# Fitting a minibinder to a disulfide reductase

How does a small helical protein hold on to a surface where prolines and aromatic rings are scattered among amides, threonines and an arginine? The greasy patches are best covered, while the polar groups need either water or a hydrogen-bonding partner. That is the problem for a 73-residue minibinder aimed at a TlpA family protein disulfide reductase from Hydrotalea.

Target sequence: MKKIFFVFYLFLVIRQLHAQNIEKVKINDVVHYIDTTTQPVIINFWATWCTPCIHELNYFENEIKAVAGNRVKIILISVDYADDYPKTIAKFVKQHGYSATIWWLNETNAADFCPKIDRTWNGNIPATLMMNPITKYRQFYNRQLTAPQIPLAVQEMLNGGH

Starting binder: MTPEEKEAEYNRRLAGLLKQNAELYKQQEALYNQLAKKPPGAEREEEKRQIAEVDKPMEEVSHIIKLLYQTKQ

The two are predicted to dock like this:
């Protein structure tokens, strides 16, 4: 009984370590999520080589959670090169303490995938989509957001802003 | 022009652009801090105008940084 429990527990831990950190997605998976979610979502596009992205991520999750708690789904989508998936990205996420859902975008053509998220997106990162299907709120940011800006934007998203 | 000289020029240009982004960030941070101090429902037109004036150059600097990152590939 103890050996079966130990093997089952170890299997769950190993599965959790390998499966939960970085999901590989296509742009159509991201669009499908956006089109079908019933909860507010904030999607941030970043990469390990993007200095402004990393500076933003130092406060991004905390500023959102301070206003919304767990009412908003946060998804950090890495656009790192395929050679960095999954190990380099996963190590980077662990070292920086990112706790949101982390996806890796398995796409190579920004001209094809960027317009599927927002027609104004030229591939700049960081880029952030804030979307609330309940209030019909949708705002896209093609640049770094400031720490005091984030709570104001999240309040607007949740209240259906102007 | 040697590979080493090209790398040094790339690094100098990138550092300058990142510094510009950081300066614009501080300007925008100050404006949003001012906006956050206003009571709910207060008039915010001047702050919104000032934020829009910083948004444009910040988006432009972000675009140039992206283009510079692409040249490293």
């Amino acid at each position: 009984m103890k050996k079966i429990f130990f093997v089952f527990y170890l299997f769950l831990v190993i599965r959790q370590l390998h499966a939960q950190n970085i999901e590989k997605v296509k742009i159509n998976d991201v669009v499908h999520y956006i089109d079908t979610t019933t909860q507010p979502v904030i999607i941030n596009f970043w990469a390990t080589w993007c200095t402004p992205c990393i500076h933003e991520l130092n406060y991004f999750e905390n500023e959102i959670k301070a206003v919304a708690g767990n009412r908003v789904k946060i998804i950090l989508i890495s656009v790192d090169y395929a050679d960095d998936y999954p190990k380099t990205i996963a190590k980077f996420v662990k070292q920086h303490g990112y706790s949101a859902t982390i996806w890796w975008l398995n796409e190579t053509n920004a001209a094809d995938f960027c317009p599927k998220i927002d027609r104004t997106w030229n591939g700049n990162i960081p880029a952030t989509l804030m979307m609330n299907p309940i209030t019909k709120y949708r705002q896209f940011y093609n640049r770094q957001l400031t720490a005091p800006q984030i709570p104001l934007a999240v309040q607007e998203m949740l209240n259906g802003g102007h | 022009m040697t590979p080493e000289e090209k790398e040094a020029e790339y690094n100098r240009r990138l550092a300058g652009l990142l510094k510009q982004n950081a300066e614009l960030y501080k300007q925008q941070e100050a404006l949003y801090n001012q906006l956050a101090k206003k009571p709910p429902g207060a008039e915010r037109e001047e702050e919104k105008r000032q934020i829009a004036e910083v948004d444009k150059p910040m988006e432009e600097v972000s675009h140039i940084i992206k283009l510079l990152y692409q040249t490293k590939q």

All structures and outcomes here come from computational predictions of the interface, not from measurements.

## 1. K66Y

Is there any binding benefit from K66Y? Yes, a large predicted one. On the binder's second helix, K66 lies against target G123 and N124 and hydrogen-bonds to the backbone of N122. Tyrosine gives up that bond but still rests on G123 and N124. This target loop may prefer an uncharged neighbour, since shielding a charge from water is costly. K66Y is carried forward.

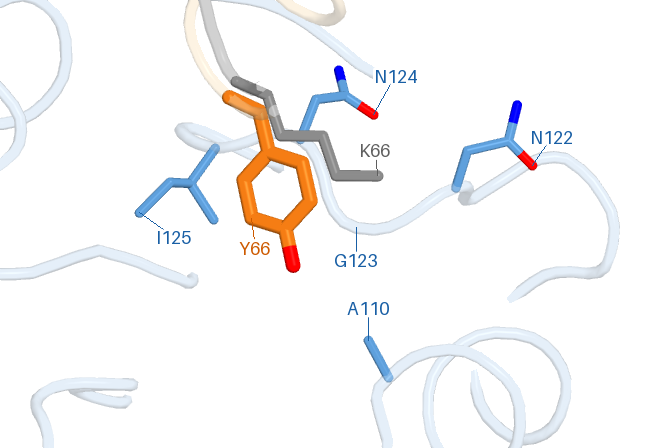
K66Y beside target N122, G123 and N124, with the old side chain gray, the new one orange and target residues blue. Dashes in these pictures mark polar contacts in a single prediction; a bond that most other predictions lack is treated as absent in the text.

## 2. M58T

Would M58T strengthen the binder's grip? No, predicted binding stays roughly where it was. M58, on the second helix, touches target R143 and Q144, while the shorter threonine reaches only R143. Elsewhere, binder Q28 loses a hydrogen bond to target R143, but new contacts appear, including a salt bridge from binder K48 to target E156. The changes may cancel out, and M58 stays.

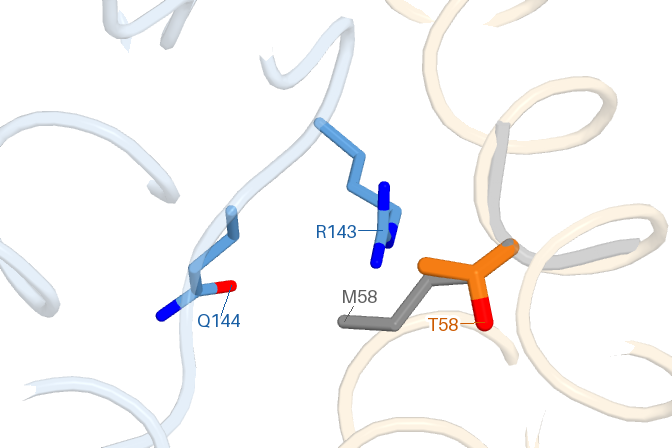
M58T with target R143 and Q144.

## 3. Y32Q

Does Y32Q favour binding or disfavour it? The prediction strongly disfavours it. Y32, on the first helix, lies against target P148 and Q149 and hydrogen-bonds to the latter. Glutamine touches the same residues without making the bond. It also lacks a flat aromatic face, a good partner for proline, which may account for the drop. Y32 is kept.

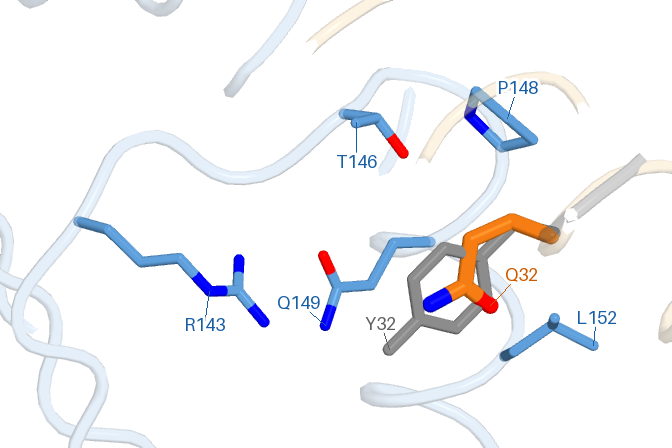
Y32Q near target P148, Q149 and L152.

## 4. E29N

Is E29N a gain, a loss or neutral for binding? A large predicted loss. At this first-helix position, asparagine touches target T146 and P148 just as glutamate does, but the surrounding contacts suffer. Binder Y25 loses its hydrogen bond to the backbone of target A147, binder Q28 loses its bond to target R143, and binder A36 leaves target L152. The damage seems indirect, and E29 stays.

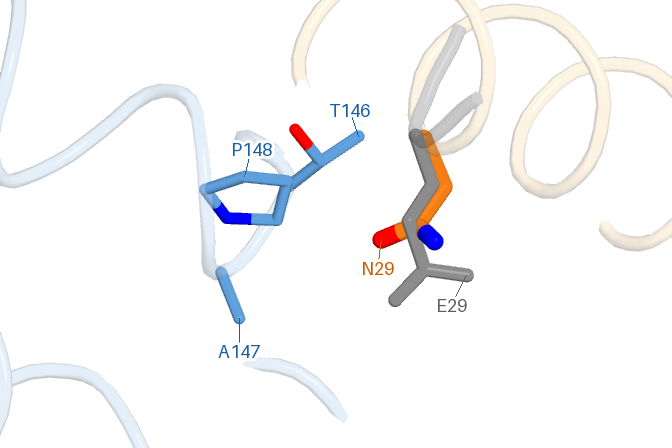
E29N beside target T146, A147 and P148.

## 5. Q28L and H63Y

Does binding benefit from Q28L with H63Y? Yes, a benefit is predicted. On the first helix, leucine trades glutamine's hydrogen bond to target R143 for packing against that residue, and still touches T146. Arginine's hydrocarbon stem can suit such a nonpolar partner. On the second helix, tyrosine rests on target N122, as histidine does, with a larger ring. Binder M58 loses touch with target Q144.

This design cannot divide the credit between its mutations. Both join K66Y in the best design so far.

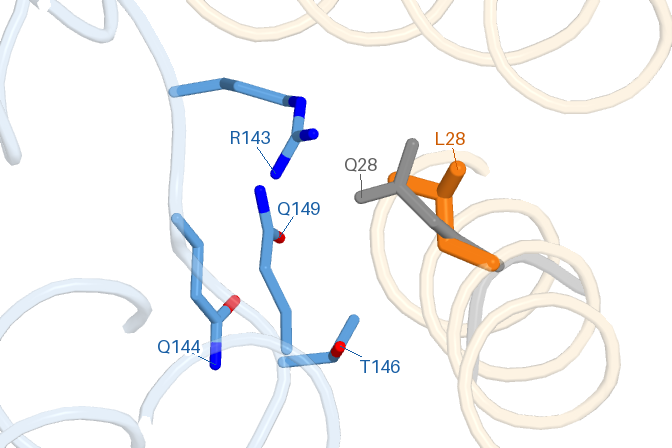
Q28L with target R143, Q144 and T146.

## 6. Y66T

Would Y66T tighten the hold on the target? No, the modelled grip is about the same. Threonine loses tyrosine's contact with target G123, keeps N124 and adds a hydrogen bond to the backbone of I125. A ring seems optional here, so the earlier gain from K66Y may owe more to removing lysine than to adding tyrosine. The best design so far keeps Y66.

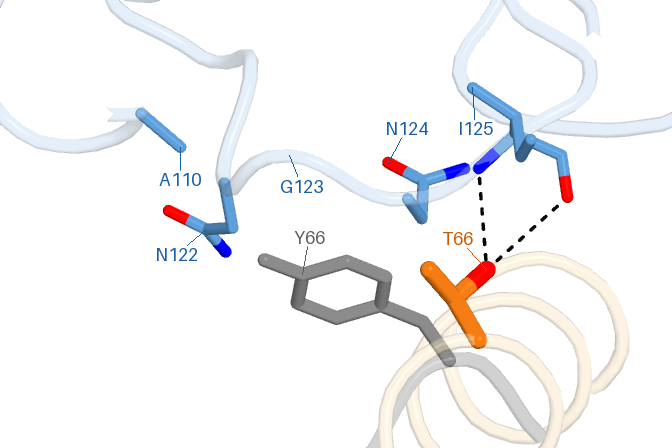
Y66T beside target G123, N124 and I125.

## 7. Y25I and Y32K

Do Y25I and Y32K together favour binding? They are predicted to disfavour it heavily. On the first helix, Y25 nestles against target Y59, Q144 and T146, hydrogen-bonding to Y59 and the backbone of A147. Isoleucine's side chain cannot make such bonds, and lysine at 32 takes away the ring beside target P148. The variant cannot be placed reliably on the target, so its contacts are unknown, as is each mutation's share of the harm. Both tyrosines stay.

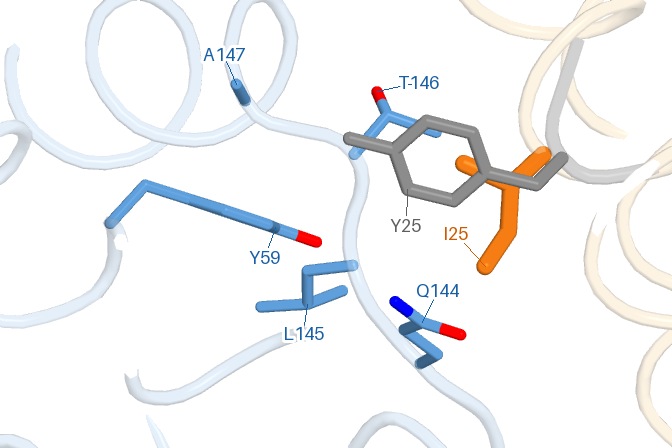
Y25I laid onto the earlier design's pose, near target Y59, Q144, T146 and A147.

## 8. E59H and Y69M

Gain, loss or neutral for E59H with Y69M? A loss in computed binding. Both sit on the second helix. Histidine at 59 gains a hydrogen bond to target N142 but gives up glutamate's contact with R143. Y69 covers target W49 and C50 and bonds to the backbone of T51, whereas methionine touches only W49. That thinner coverage is a plausible cause, though either mutation could be responsible. Neither is kept.

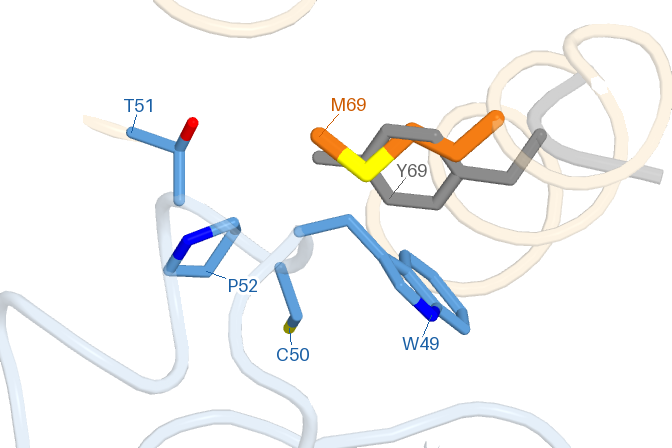
Y69M beside target W49, C50 and T51.

## 9. E29L

Any binding benefit from E29L? None, as it is a predicted liability. Leucine keeps the contact with target P148 but loses T146. As with asparagine, the bond from binder Y25 to the backbone of target A147 disappears, and binder A36 parts from target L152. Position 29 may matter through how it lets its neighbours settle. E29 remains.

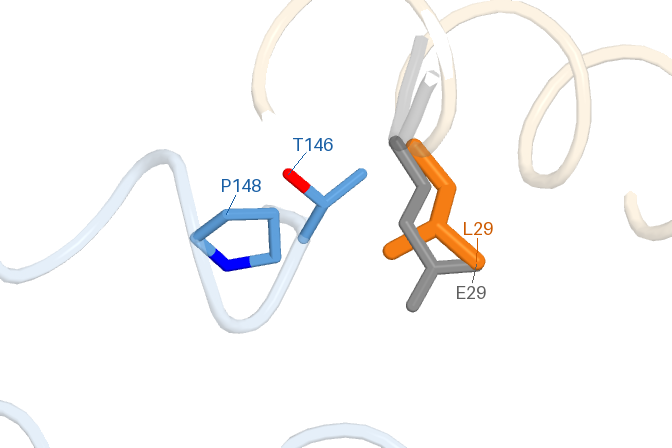
E29L with target T146 and P148.

## 10. Y32T and Y63N

Would Y32T with Y63N strengthen the grip? No, the predicted grip is far weaker. Threonine at 32 still touches target P148 and Q149, but hydrogen-bonds to T146 instead of Q149. Asparagine at 63 replaces tyrosine's packing against target N122 with a hydrogen bond, and binder L28 slips off target R143. The new bonds apparently cannot make up for the lost aromatic surface, although the mutations' effects cannot be separated. Both are dropped.

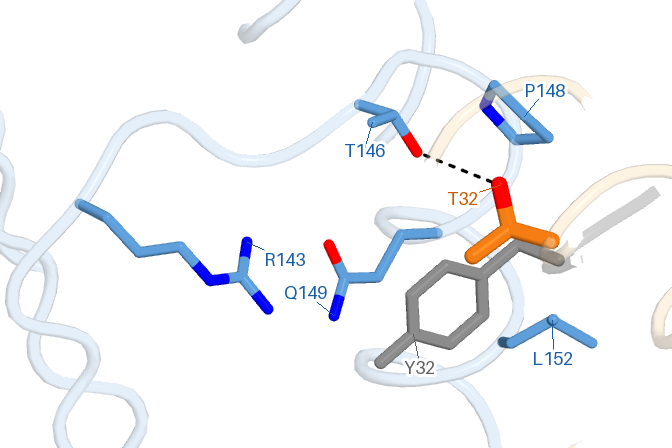
Y32T near target T146, P148 and Q149.

## 11. L28R and E29R

Does pairing L28R with E29R favour binding or disfavour it? It sharply disfavours predicted binding. In the best design so far, L28 and E29 together cover target R143, T146 and P148. With arginines there, no trustworthy arrangement of the complex emerges. Crowding, or repulsion from target R143, is a reasonable guess, but there are no new contacts to check it against. The pair is set aside.

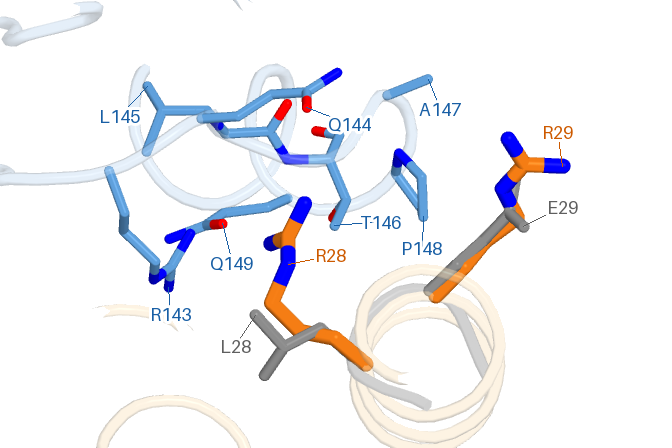
L28R and E29R laid onto the earlier design's pose, near target R143, T146 and P148.

## 12. E29S

Should E29S count as a gain, a loss or neutral? Neutral, by prediction. Serine touches target P148 but not T146, and binder L28 loses contact with target R143. Unlike asparagine and leucine, however, serine leaves binder Y25 bonded to the backbone of target A147. Preserving that arrangement may matter more than glutamate's charge. With nothing gained, E29 stays.

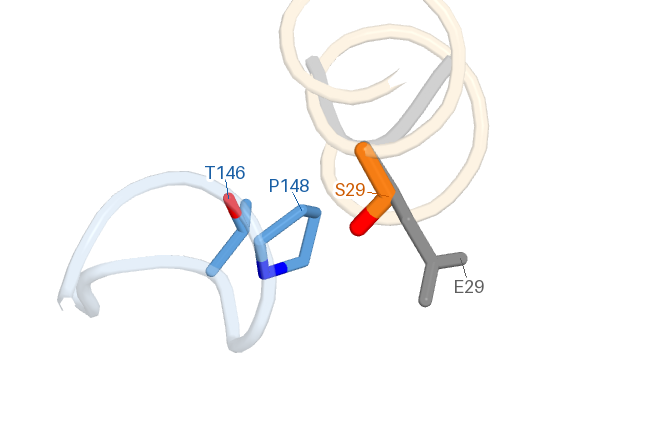
E29S beside target T146 and P148.

## 13. L35Y

Does L35Y bring any binding benefit? No benefit and no harm are predicted. On the first helix, L35 only grazes target L152, while the longer tyrosine makes fuller contact. The contacts do not explain why this extra packing earns nothing, and L35 is retained.

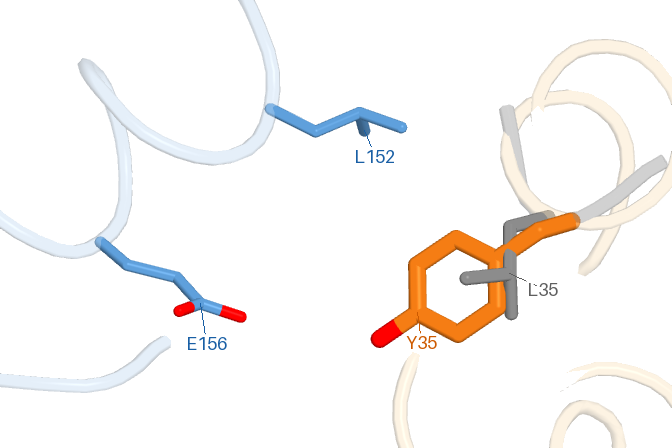
L35Y with target L152 and E156.

## 14. E29L and Y63S

Would E29L with Y63S make the binder hold more firmly? No, the computed hold weakens greatly. Leucine again loses target T146, and binder Y25 again loses its backbone bond. Serine at 63 hydrogen-bonds to target N122 in place of tyrosine's packing. Since E29L alone does less damage, Y63S appears to add a cost, suggesting that N122 is better served by a ring than by a small polar partner. Neither mutation goes forward.

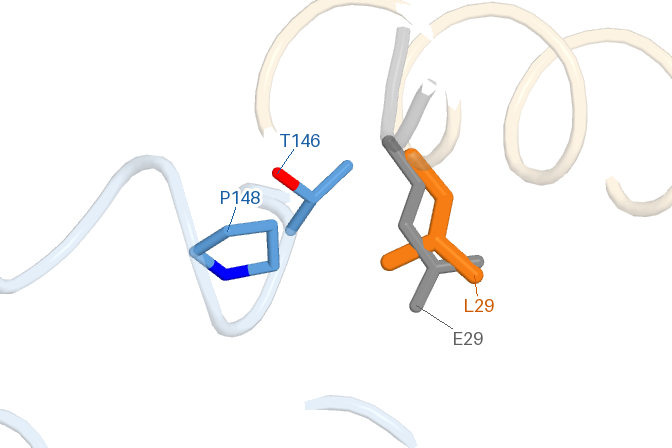
E29L near target T146 and P148.

## 15. L28E and E29I

Is binding favoured or disfavoured by L28E with E29I? Strongly disfavoured, in the model. Glutamate at 28 might seem a natural partner for target R143, yet it forms no salt bridge and loses leucine's contact there, keeping only T146. Isoleucine at 29 still touches target T146 and P148, but binder Y25 loses its bond to the backbone of target A147. Either disturbance could contribute, and both mutations are discarded.

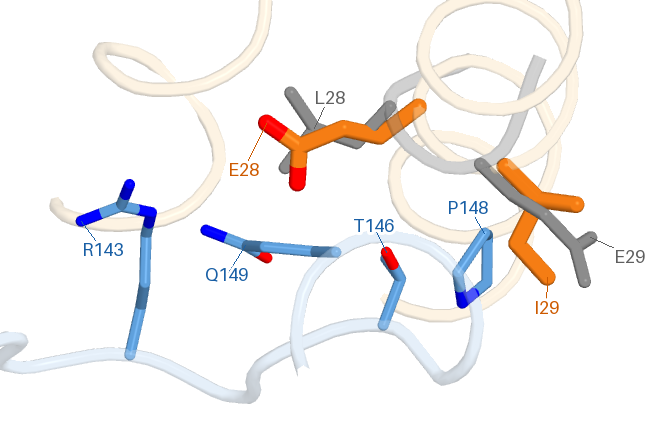
L28E and E29I beside target R143, T146 and P148.

## 16. E59T and Y69W

Do E59T and Y69W add up to a gain, a loss or neither? The pair is neutral for predicted binding. Threonine at 59 only brushes target N142 and R143, where glutamate makes fuller contact. Tryptophan at 69 lacks tyrosine's bond to the backbone of target T51, but keeps W49 and C50 and reaches P52. Set beside the methionine variant, this suggests that aromatic coverage matters more than that bond. E59 and Y69 stay.

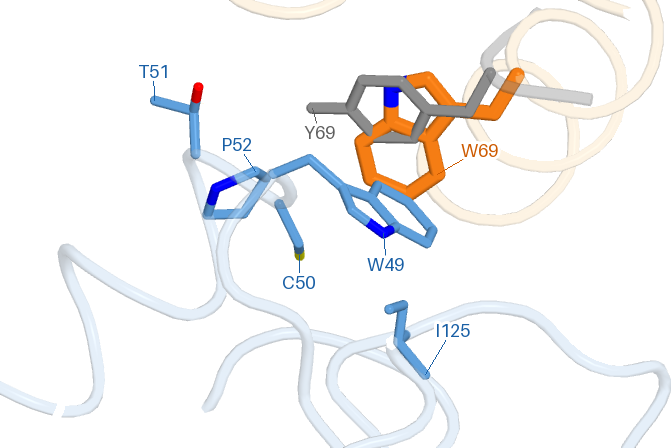
Y69W with target W49, C50, T51 and P52.

## 17. Y32H

Is any binding benefit expected from Y32H? None, but no harm either. Histidine stays against target P148 and Q149, adds contact with T146, and hydrogen-bonds to T146 rather than Q149. Threonine makes that same switch in a much poorer double mutant, and glutamine fares badly alone, so a flat ring is probably what counts. Y32 remains in place.

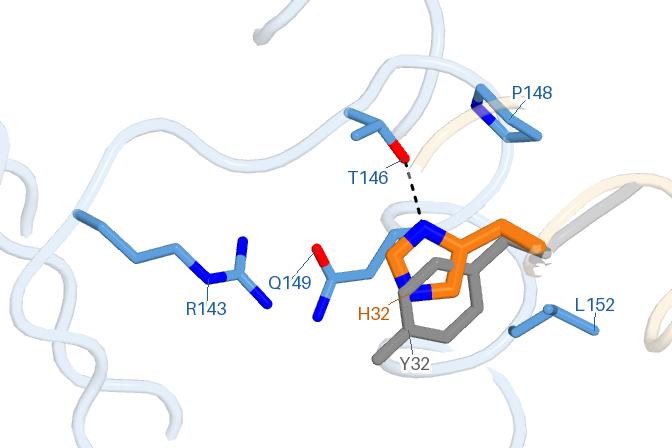
Y32H near target T146, P148 and Q149.

## 18. L28F and N33Y

Would L28F with N33Y strengthen the binder's grip? No, it is predicted to weaken considerably. Phenylalanine at 28 keeps target T146 but loses R143, as does binder E59 in the case of R143. Further along the first helix, tyrosine at 33 touches target P148 just as asparagine does. The added bulk may shift how the helix sits, but other contacts are gained, and the cause remains unclear. Neither mutation is adopted.

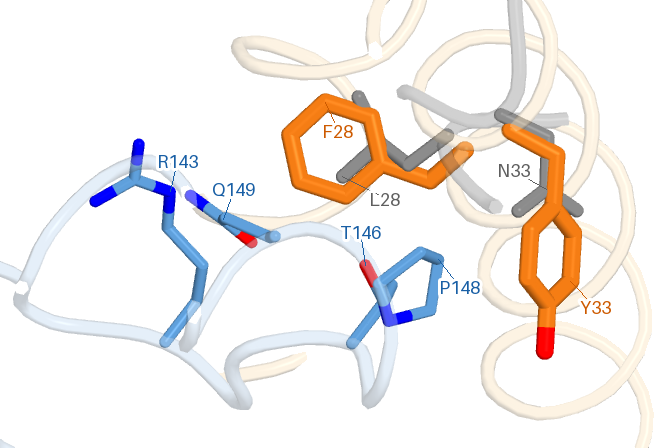
L28F and N33Y beside target R143, T146, P148 and Q149.

## The best design overall

Design 5, carrying Q28L, H63Y and K66Y, is the best of the series. Its predicted binding is far better than the starting binder's, and its interface is modelled with confidence.

Final sequence: MTPEEKEAEYNRRLAGLLKQNAELYKQLEALYNQLAKKPPGAEREEEKRQIAEVDKPMEEVSYIIYLLYQTKQ

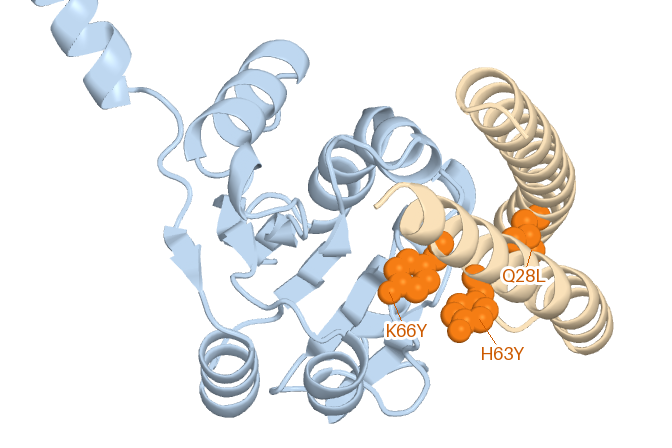
The whole final complex, with the target pale blue, the binder pale orange and the side chains changed by Q28L, H63Y and K66Y as orange spheres.

## What this target wants from a binder

On the first helix, the predictions favour a flat ring, tyrosine or histidine, at 32 against target P148 and Q149. They also favour keeping binder Y25 bonded to target Y59 and the A147 backbone, though Y25 is never mutated alone. Glutamate or serine at 29 preserves that arrangement, while designs with asparagine, leucine or isoleucine lose the backbone bond. Leucine suits position 28 beside target R143. Arginine, glutamate and phenylalanine there appear only in much poorer double mutants.

On the second helix, the predictions favour tyrosine at 63 against target N122, an uncharged tyrosine or threonine at 66 beside target N124, and tyrosine or tryptophan at 69 over target W49 and C50. They argue against lysine at 66, and against trading the rings at 32 and 63 for small polar side chains, even ones that form hydrogen bonds.